Mutations in a minibinder against a fungal peroxiredoxin

Target, a thioredoxin-dependent peroxiredoxin from Tremellomycetes: MTHPLIGKPAPQLELPSVPDGGPYKLPIGEKPIALFFFPKAGSKGCTMEACSFRDAQNENVTFKRHPGLTVVGISSDSTEKQQIFADQHSLPYPLISDVDSKAREAYQVDKAFLGLSQGRSTFFIDSKGTIKGVCDKMLDYSAHVKFVEKMLIEIE

Starting minibinder, 67 residues: QTESEEYDEAEKEMTELMLLIMERVPPEKREKVVDEIIDYYADFFHDGEPLYISDFMDLIDIYAEDQ

Predicted structure:
Amino acid sequence: MTHPLIGKPAPQLELPSVPDGGPYKLPIGEKPIALFFFPKAGSKGCTMEACSFRDAQNENVTFKRHPGLTVVGISSDSTEKQQIFADQHSLPYPLISDVDSKAREAYQVDKAFLGLSQGRSTFFIDSKGTIKGVCDKMLDYSAHVKFVEKMLIEIE
Amino acid sequence: QTESEEYDEAEKEMTELMLLIMERVPPEKREKVVDEIIDYYADFFHDGEPLYISDFMDLIDIYAEDQ
């Protein structure tokens, strides 16, 4: 099933974030962006996913060929919880706090598992601000980093 | 390749498990039991292992009994 926003302009976001503590504006139209929505800071799956992005930035050959790539995590957790999560796992990228689900609504990130779980979706946005693809895997946490790697190769 | 297909199948089985949760677990506890199942899967179901409803029946029964 194809996400309805693929091929369309990425919705702009300016929301509270960590470690900045203030509003973070996505660099849409400036840099390629890997925007990953995760259900809950501190859960095991979200931790595995967030750490896989951290490790890819440090070690993955394809990510390192694209130093302009901006990785951004986003969930409905408060900035306080996001900061604890980022500190515990040494996450080197911003985390956006979407407590009112405005970003999930704008990006049409549906709930999963008959509405009993927040969705897990990664959007790849090219440097022109176009959503090039979406990964919606709920249980395959490593698929999101592999998806971004594939997207980076495709824009080379 | 078969690993990705196994994860897709596990997600379908998870949806069927949600139907059982909706039947047995009070609404206010459903998200918590789902979170625990997802975390359990992350710990113990590596490489896209199949999800079996029988693996979670004790957990569901605990949440069904607490009220």

The site centered on the target's hydrophobic loop residues F113, L114, L116, M138 and L139, bordered by its lysines K40, K44 and K137. Two binder helices covered this surface, with mostly nonpolar side chains against the loops and aspartates against the lysines. All structures and binding effects described here were inferred by computation, and none was observed in an experiment. Each mutant was compared with the parent sequence, meaning the best design up to that point, and its mutations were kept only if it ranked higher.

1. E31->P + Y41->Q changed the binder's helix 2, where E31 had grazed target K111 and L116, and Y41 had rested against target L139. The mutant ranked lower and could not be placed reliably on the target. Proline may have disturbed the helix, or glutamine may have been a poor cover for the leucine.

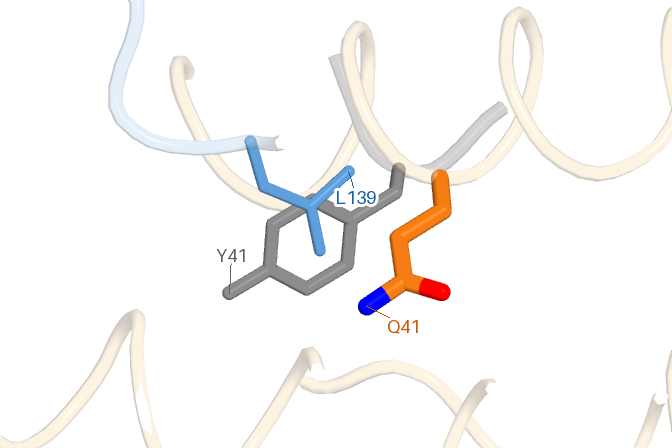
Y41->Q near target L139, with the old side chain in gray, the new one in orange and the target in blue. These views use one predicted model apiece and draw its polar contacts as dashes; the text counts only contacts that most of the models share.

2. E31->K reversed the charge of the glutamate that skimmed target K111 and L116. The ranking hardly moved, so the parent sequence stayed. The new lysine lay close to the like charge of target K40, and binder M18 lost touch with target L114. This peripheral position could probably absorb some repulsion.

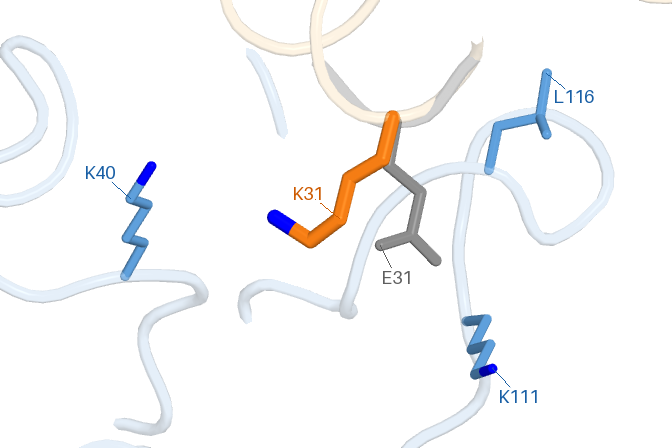
E31->K beside target K40, K111 and L116.

3. T15->W + Y41->V replaced a helix 1 threonine lying against target L114 and the tyrosine over target L139. This mutant was predicted to bind worse, and no dependable binding mode emerged. Tryptophan might have crowded the loop, while valine is short and a weak helix former. Either could have been responsible.

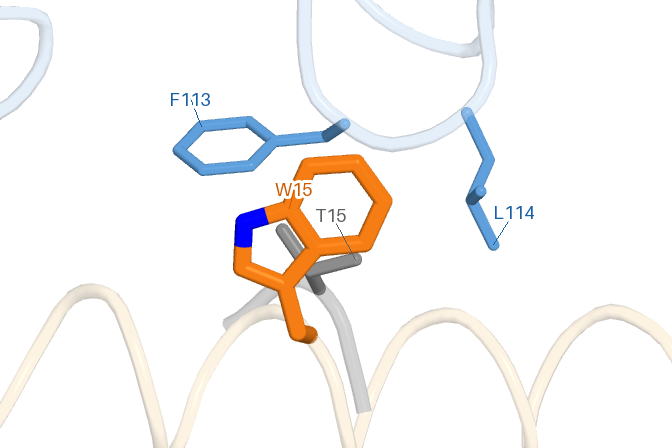
T15->W with target F113 and L114.

4. Y7->A + M22->K altered both ends of helix 1, where Y7 had contacted target L139 and D140, and M22 target L114 and L116. The mutant was level with the parent sequence and was not kept. A7 reached only target D140. K22 still lay along both leucines and added a hydrogen bond to the target's L114 backbone, while binder H46 met target M48. A gain may have offset a loss, or both mutations may have been neutral.

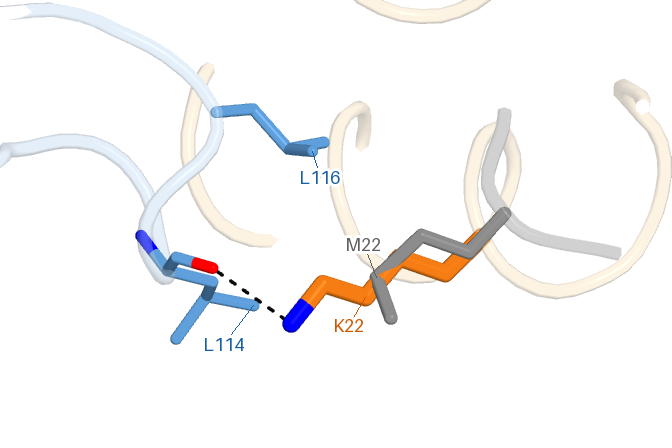
M22->K next to target L114 and L116.

5. E11->S shortened a helix 1 glutamate that had nestled against target F113, M138 and L139 and hydrogen-bonded to the backbone of the latter two. The mutant was inferior by the score, and its position on the target became uncertain. A carboxylate is a good partner for exposed backbone amides, and serine was probably too short to supply either those bonds or the packing.

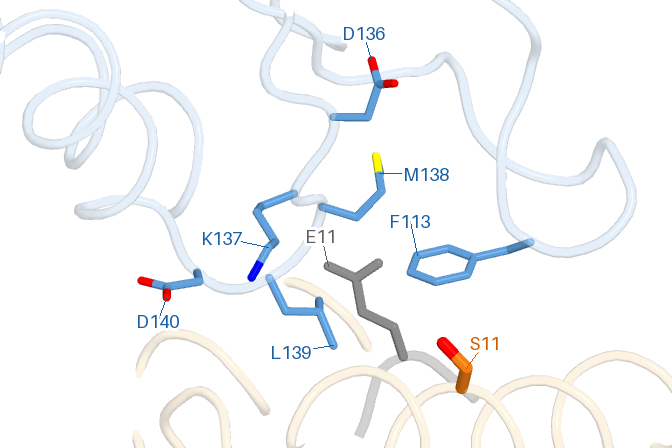
E11->S facing target F113 and the stretch from D136 to D140.

6. I38->Y put an aromatic ring where helix 2 had pressed on target F113. Predicted binding was essentially unchanged, and the isoleucine stayed. Y38 contacted target F113, S117 and L139 and hydrogen-bonded to S117, but binder M18, V34 and A42 lost their respective contacts with target L114, L116 and Y141. The larger side chain seemed to gain at its neighbors' expense.

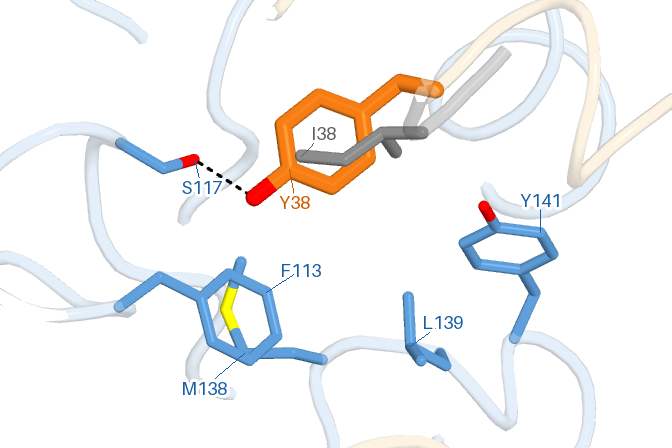
I38->Y among target F113, S117, M138, L139 and Y141.

7. M18->D replaced a helix 1 methionine seated among target F113, L114 and L116. The mutant ranked far lower and yielded no convincing complex. The likely cause was the cost of stripping water from a short, charged side chain in a hydrophobic cluster that offered it no partner.

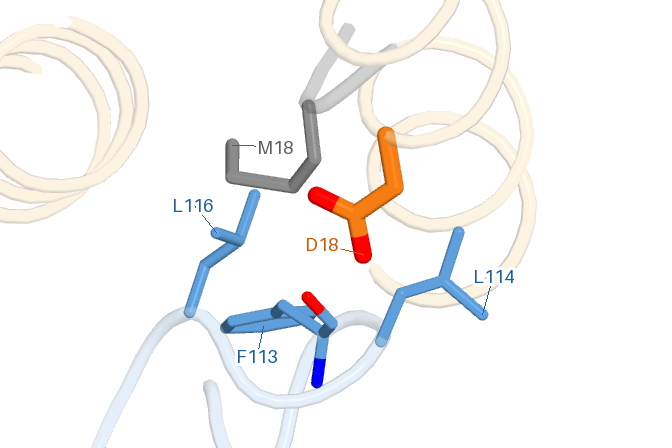
M18->D with target F113, L114 and L116.

8. D8->I + D43->V exchanged the aspartates that formed salt bridges with target K137 and K44, respectively. The score barely distinguished the mutant from the parent sequence, which stayed. I8 made no lasting contact, while V43 still leaned on target K44. Binder Y7 reached target K137 and took over from E11 the hydrogen bonds to the target's M138 and L139 backbone. These salt bridges appeared dispensable, at least with that rearrangement.

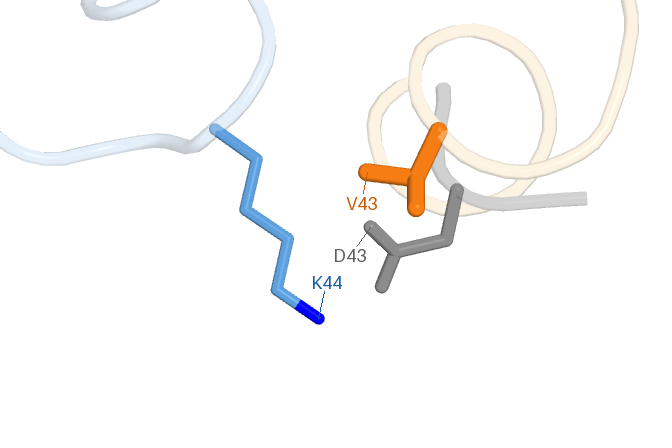
D43->V beside target K44.

9. M14->W + D35->M changed a helix 1 methionine touching target F113 and L139 and a helix 2 aspartate paired with target K40. Predicted binding was worse, with no well-defined placement. Tryptophan may have been too bulky between the two target loops, although its effect could not be separated from removal of the acid.

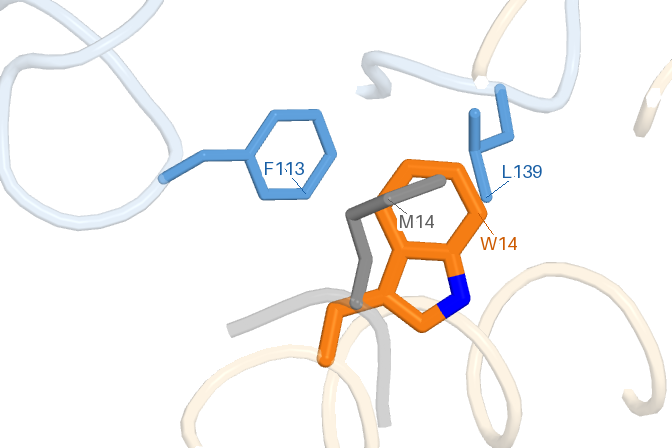
M14->W near target F113 and L139.

10. I21->V trimmed a helix 1 residue that only brushed target L116. The mutant ranked higher and became the parent sequence. Valine touched that leucine just as lightly, and binder M18 lost its contact with target L114, so the contacts did not explain the gain.

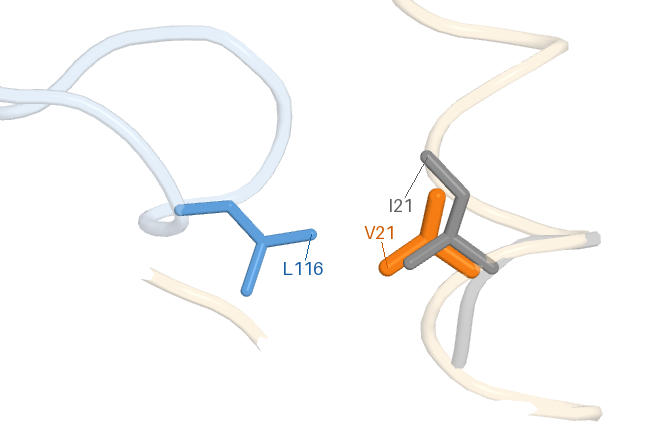
I21->V next to target L116.

11. L19->R + M22->K placed long basic side chains on helix 1, where L19 had met target L114, and M22 target L114 and L116. This mutant was superior by the score, and both mutations were carried forward. The new residues preserved those contacts, and K22 again hydrogen-bonded to the target's L114 backbone. Binder E31 gained a salt bridge with target K40 and binder H46 met target M48, while binder D39 left target S43. Aliphatic stems with polar tips plausibly suited this loop edge, but neither mutation was tested alone.

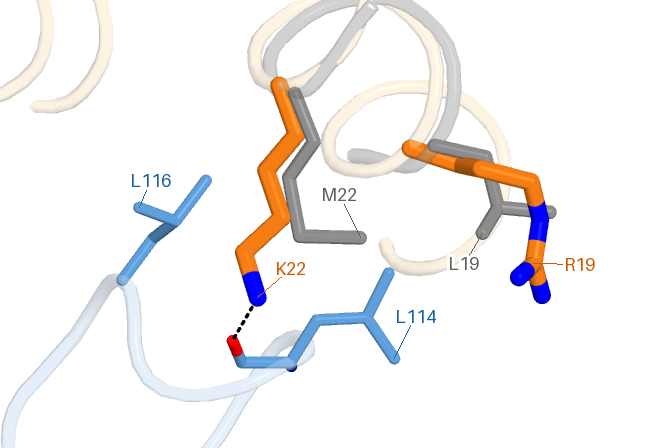
L19->R + M22->K alongside target L114 and L116.

12. E11->V put a branched, nonpolar residue in place of the glutamate that lay against target M138 and L139 and bonded to their backbone. It ranked lower. Valine scarcely reached target L139, and binder D8 lost its salt bridge with target K137. Binder Y7 took up the backbone bonds, as in mutant 8, but there the glutamate had retained some packing. Together with the serine result, this suggested that position 11 needed reach as well as polarity.

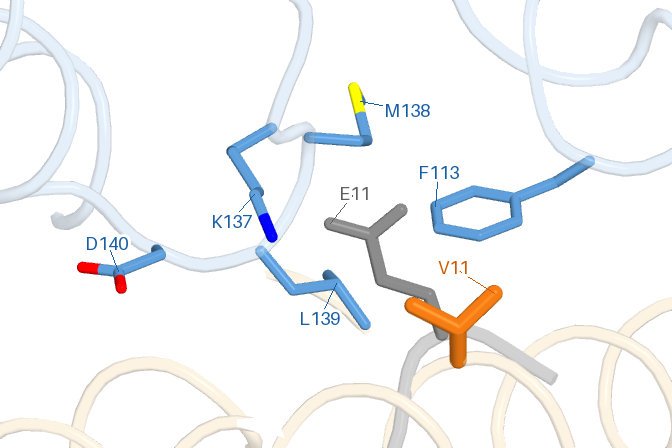
E11->V facing target F113 and the stretch from K137 to D140.

13. V34->P changed a residue within helix 2 that sat against target L116. The mutant was predicted to bind far worse, and its docking was unresolved. Proline lacks the amide hydrogen needed inside a helix, so it probably distorted the segment carrying much of the interface.

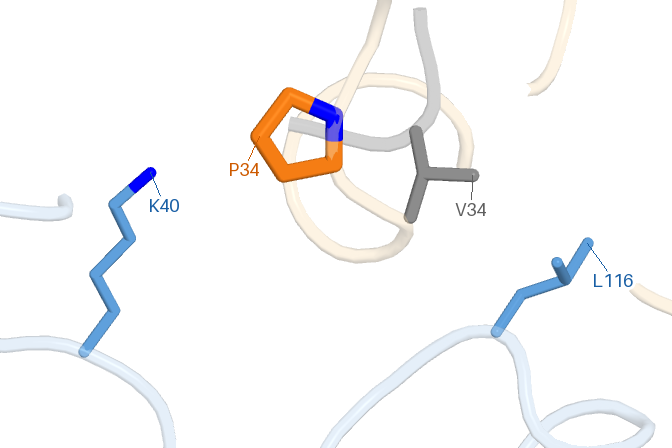
V34->P, overlaid on the parent's pose, with target K40 and L116.

14. D39->E lengthened a helix 2 acid that contacted target K44 and hydrogen-bonded to its backbone. It ranked about equally and was not adopted. Glutamate preserved those interactions and also touched target S43, while the salt bridge from binder E31 to target K40 disappeared. Either acid seemed able to serve here.

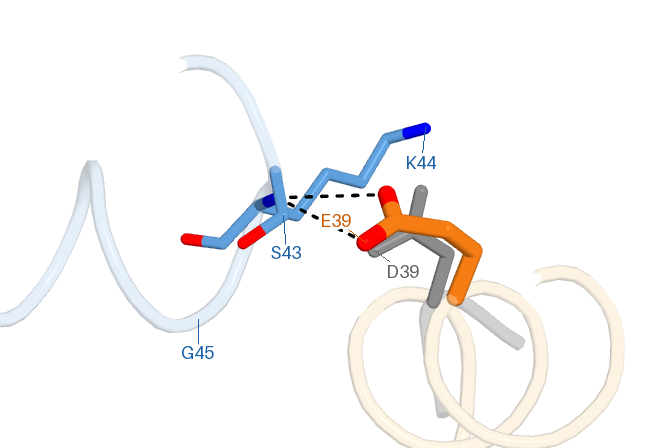
D39->E beside target S43, K44 and G45.

15. M18->A + L51->P altered the methionine now resting on target F113 and L116, and a binder loop residue with no persistent target contact. The pair was inferior by the score. A18 touched target F113 and L114, and P51 stayed off the interface. Binder R30 and E31 settled on target L116, binder I38 replaced M14 at target L139, and binder R19 left target L114. This looked like adjustment around an underfilled core, though the proline could also have contributed.

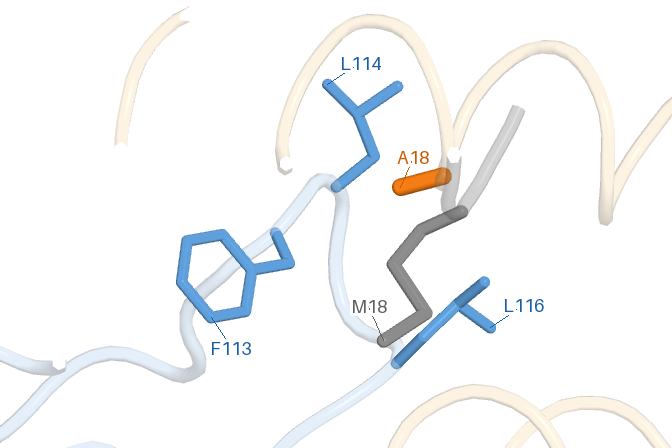
M18->A among target F113, L114 and L116.

16. D39->N + D43->R replaced both acids at target K44, one bonded to its backbone and the other paired with its charge. The mutant ranked far lower. N39 made only glancing contact with target S43 and K44, while R43 lay against that lysine. Binder K22 and Y41 also lost their packing with target L114 and L139, respectively. Since valine had been tolerated at position 43, the likelier causes were the added positive charge, loss of the carboxylate at 39, or both.

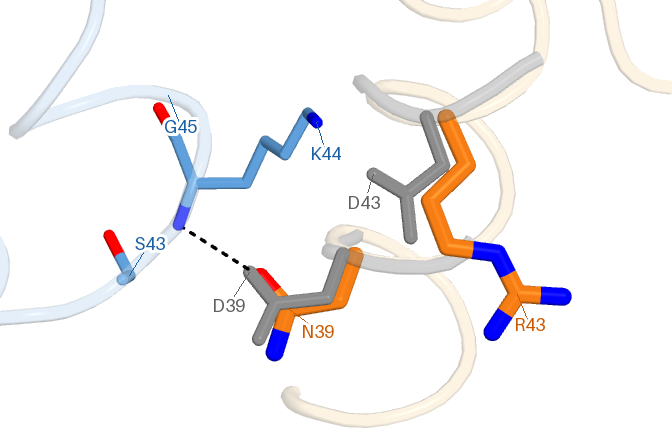
D39->N + D43->R near target S43, K44 and G45.

17. I38->M + D47->K changed the isoleucine against target F113 and a binder loop aspartate without a stable target partner. The mutant was predicted to bind better and became the parent sequence. M38 still contacted target F113 and K47 found no regular partner, leaving the gain unexplained by contacts. A flexible methionine may have fitted the ring better, or the change in loop charge may have helped.

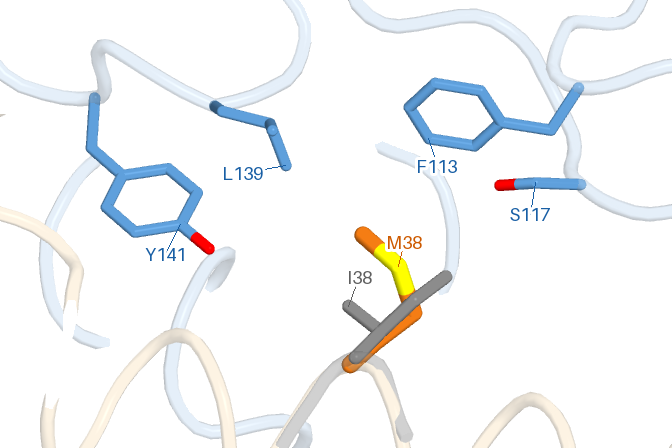
I38->M with target F113, S117, L139 and Y141.

18. E3->D + Y41->R replaced a helix 1 glutamate that grazed target K146 and the tyrosine covering target L139. The result ranked lower. D3 had no consistent contact, and R41 hardly reached the leucine. Every mutant lacking Y41 had fared worse, which suggested a role for its ring, although each carried a second mutation.

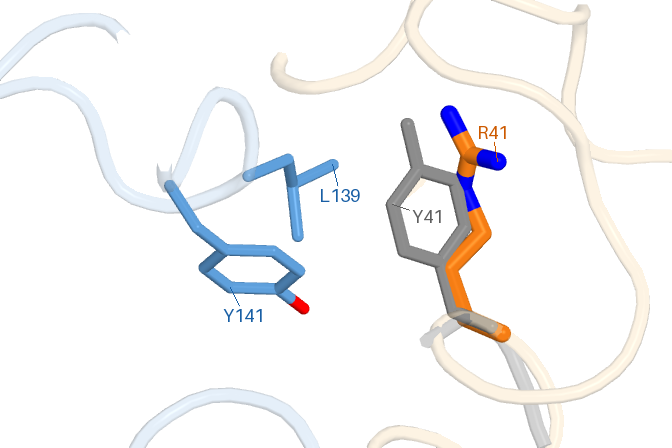
Y41->R beside target L139 and Y141.

19. Y7->F + D35->S changed the tyrosine on target L139 and D140 and the aspartate paired with target K40. Predicted binding was about the same, and the parent sequence stood. F7 kept the ring's contacts, and binder Y41 gained a hydrogen bond to the target's L139 backbone. S35 only brushed target K40, which also lost its salt bridge with binder E31. Pairing with that lysine therefore seemed optional, unless the new bond compensated.

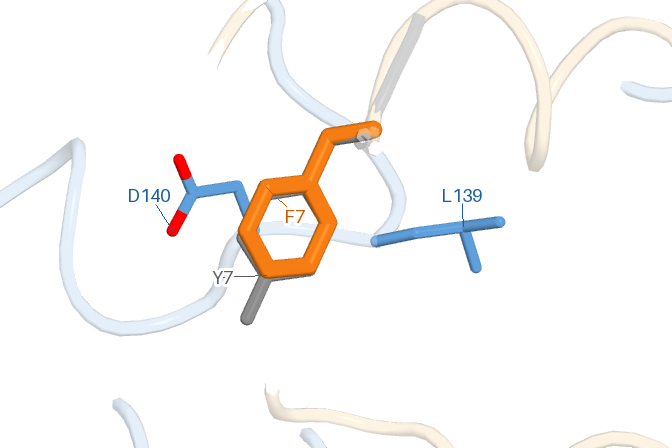
Y7->F next to target L139 and D140.

The best design was mutant 17, carrying L19->R + I21->V + M22->K + I38->M + D47->K. It ranked far higher than the starting design, and its interface was predicted with confidence.

Final sequence: QTESEEYDEAEKEMTELMRLVKERVPPEKREKVVDEIMDYYADFFHKGEPLYISDFMDLIDIYAEDQ

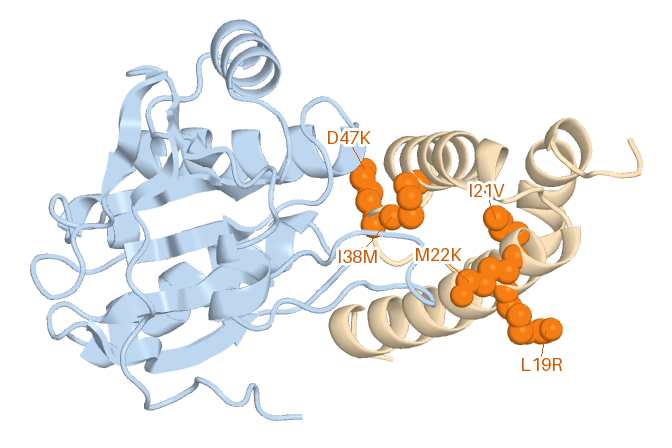
The final complex, with the target in pale blue, the binder in pale orange and side chains that differ from the start as orange spheres.

The predictions favored a binder that covered target F113, L114, L116 and L139 with a nonpolar face, here built from M14, M18, V21, V34, M38 and Y41. The case for a sizable hydrophobic residue was clearest at binder position 18, while an aromatic ring at 41 was supported only by paired mutations. Position 38 accepted isoleucine, tyrosine or methionine, and position 21 favored valine over isoleucine.

Around that face, the favored designs reached the target's backbone with polar side chains: binder E11 to target M138 and L139, an acid at binder position 39 to target K44, and binder K22, accompanied by R19, to target L114. Salt bridges from binder D8, D35 and D43 appeared more negotiable.

The predictions argued against a charge like aspartate's at binder position 18, short side chains at 11 and proline within helix 2. On the less direct evidence of double mutants, they also disfavored alanine at 18, tryptophan at 14 or 15, and turning the acidic patch opposite target K44 into a basic one.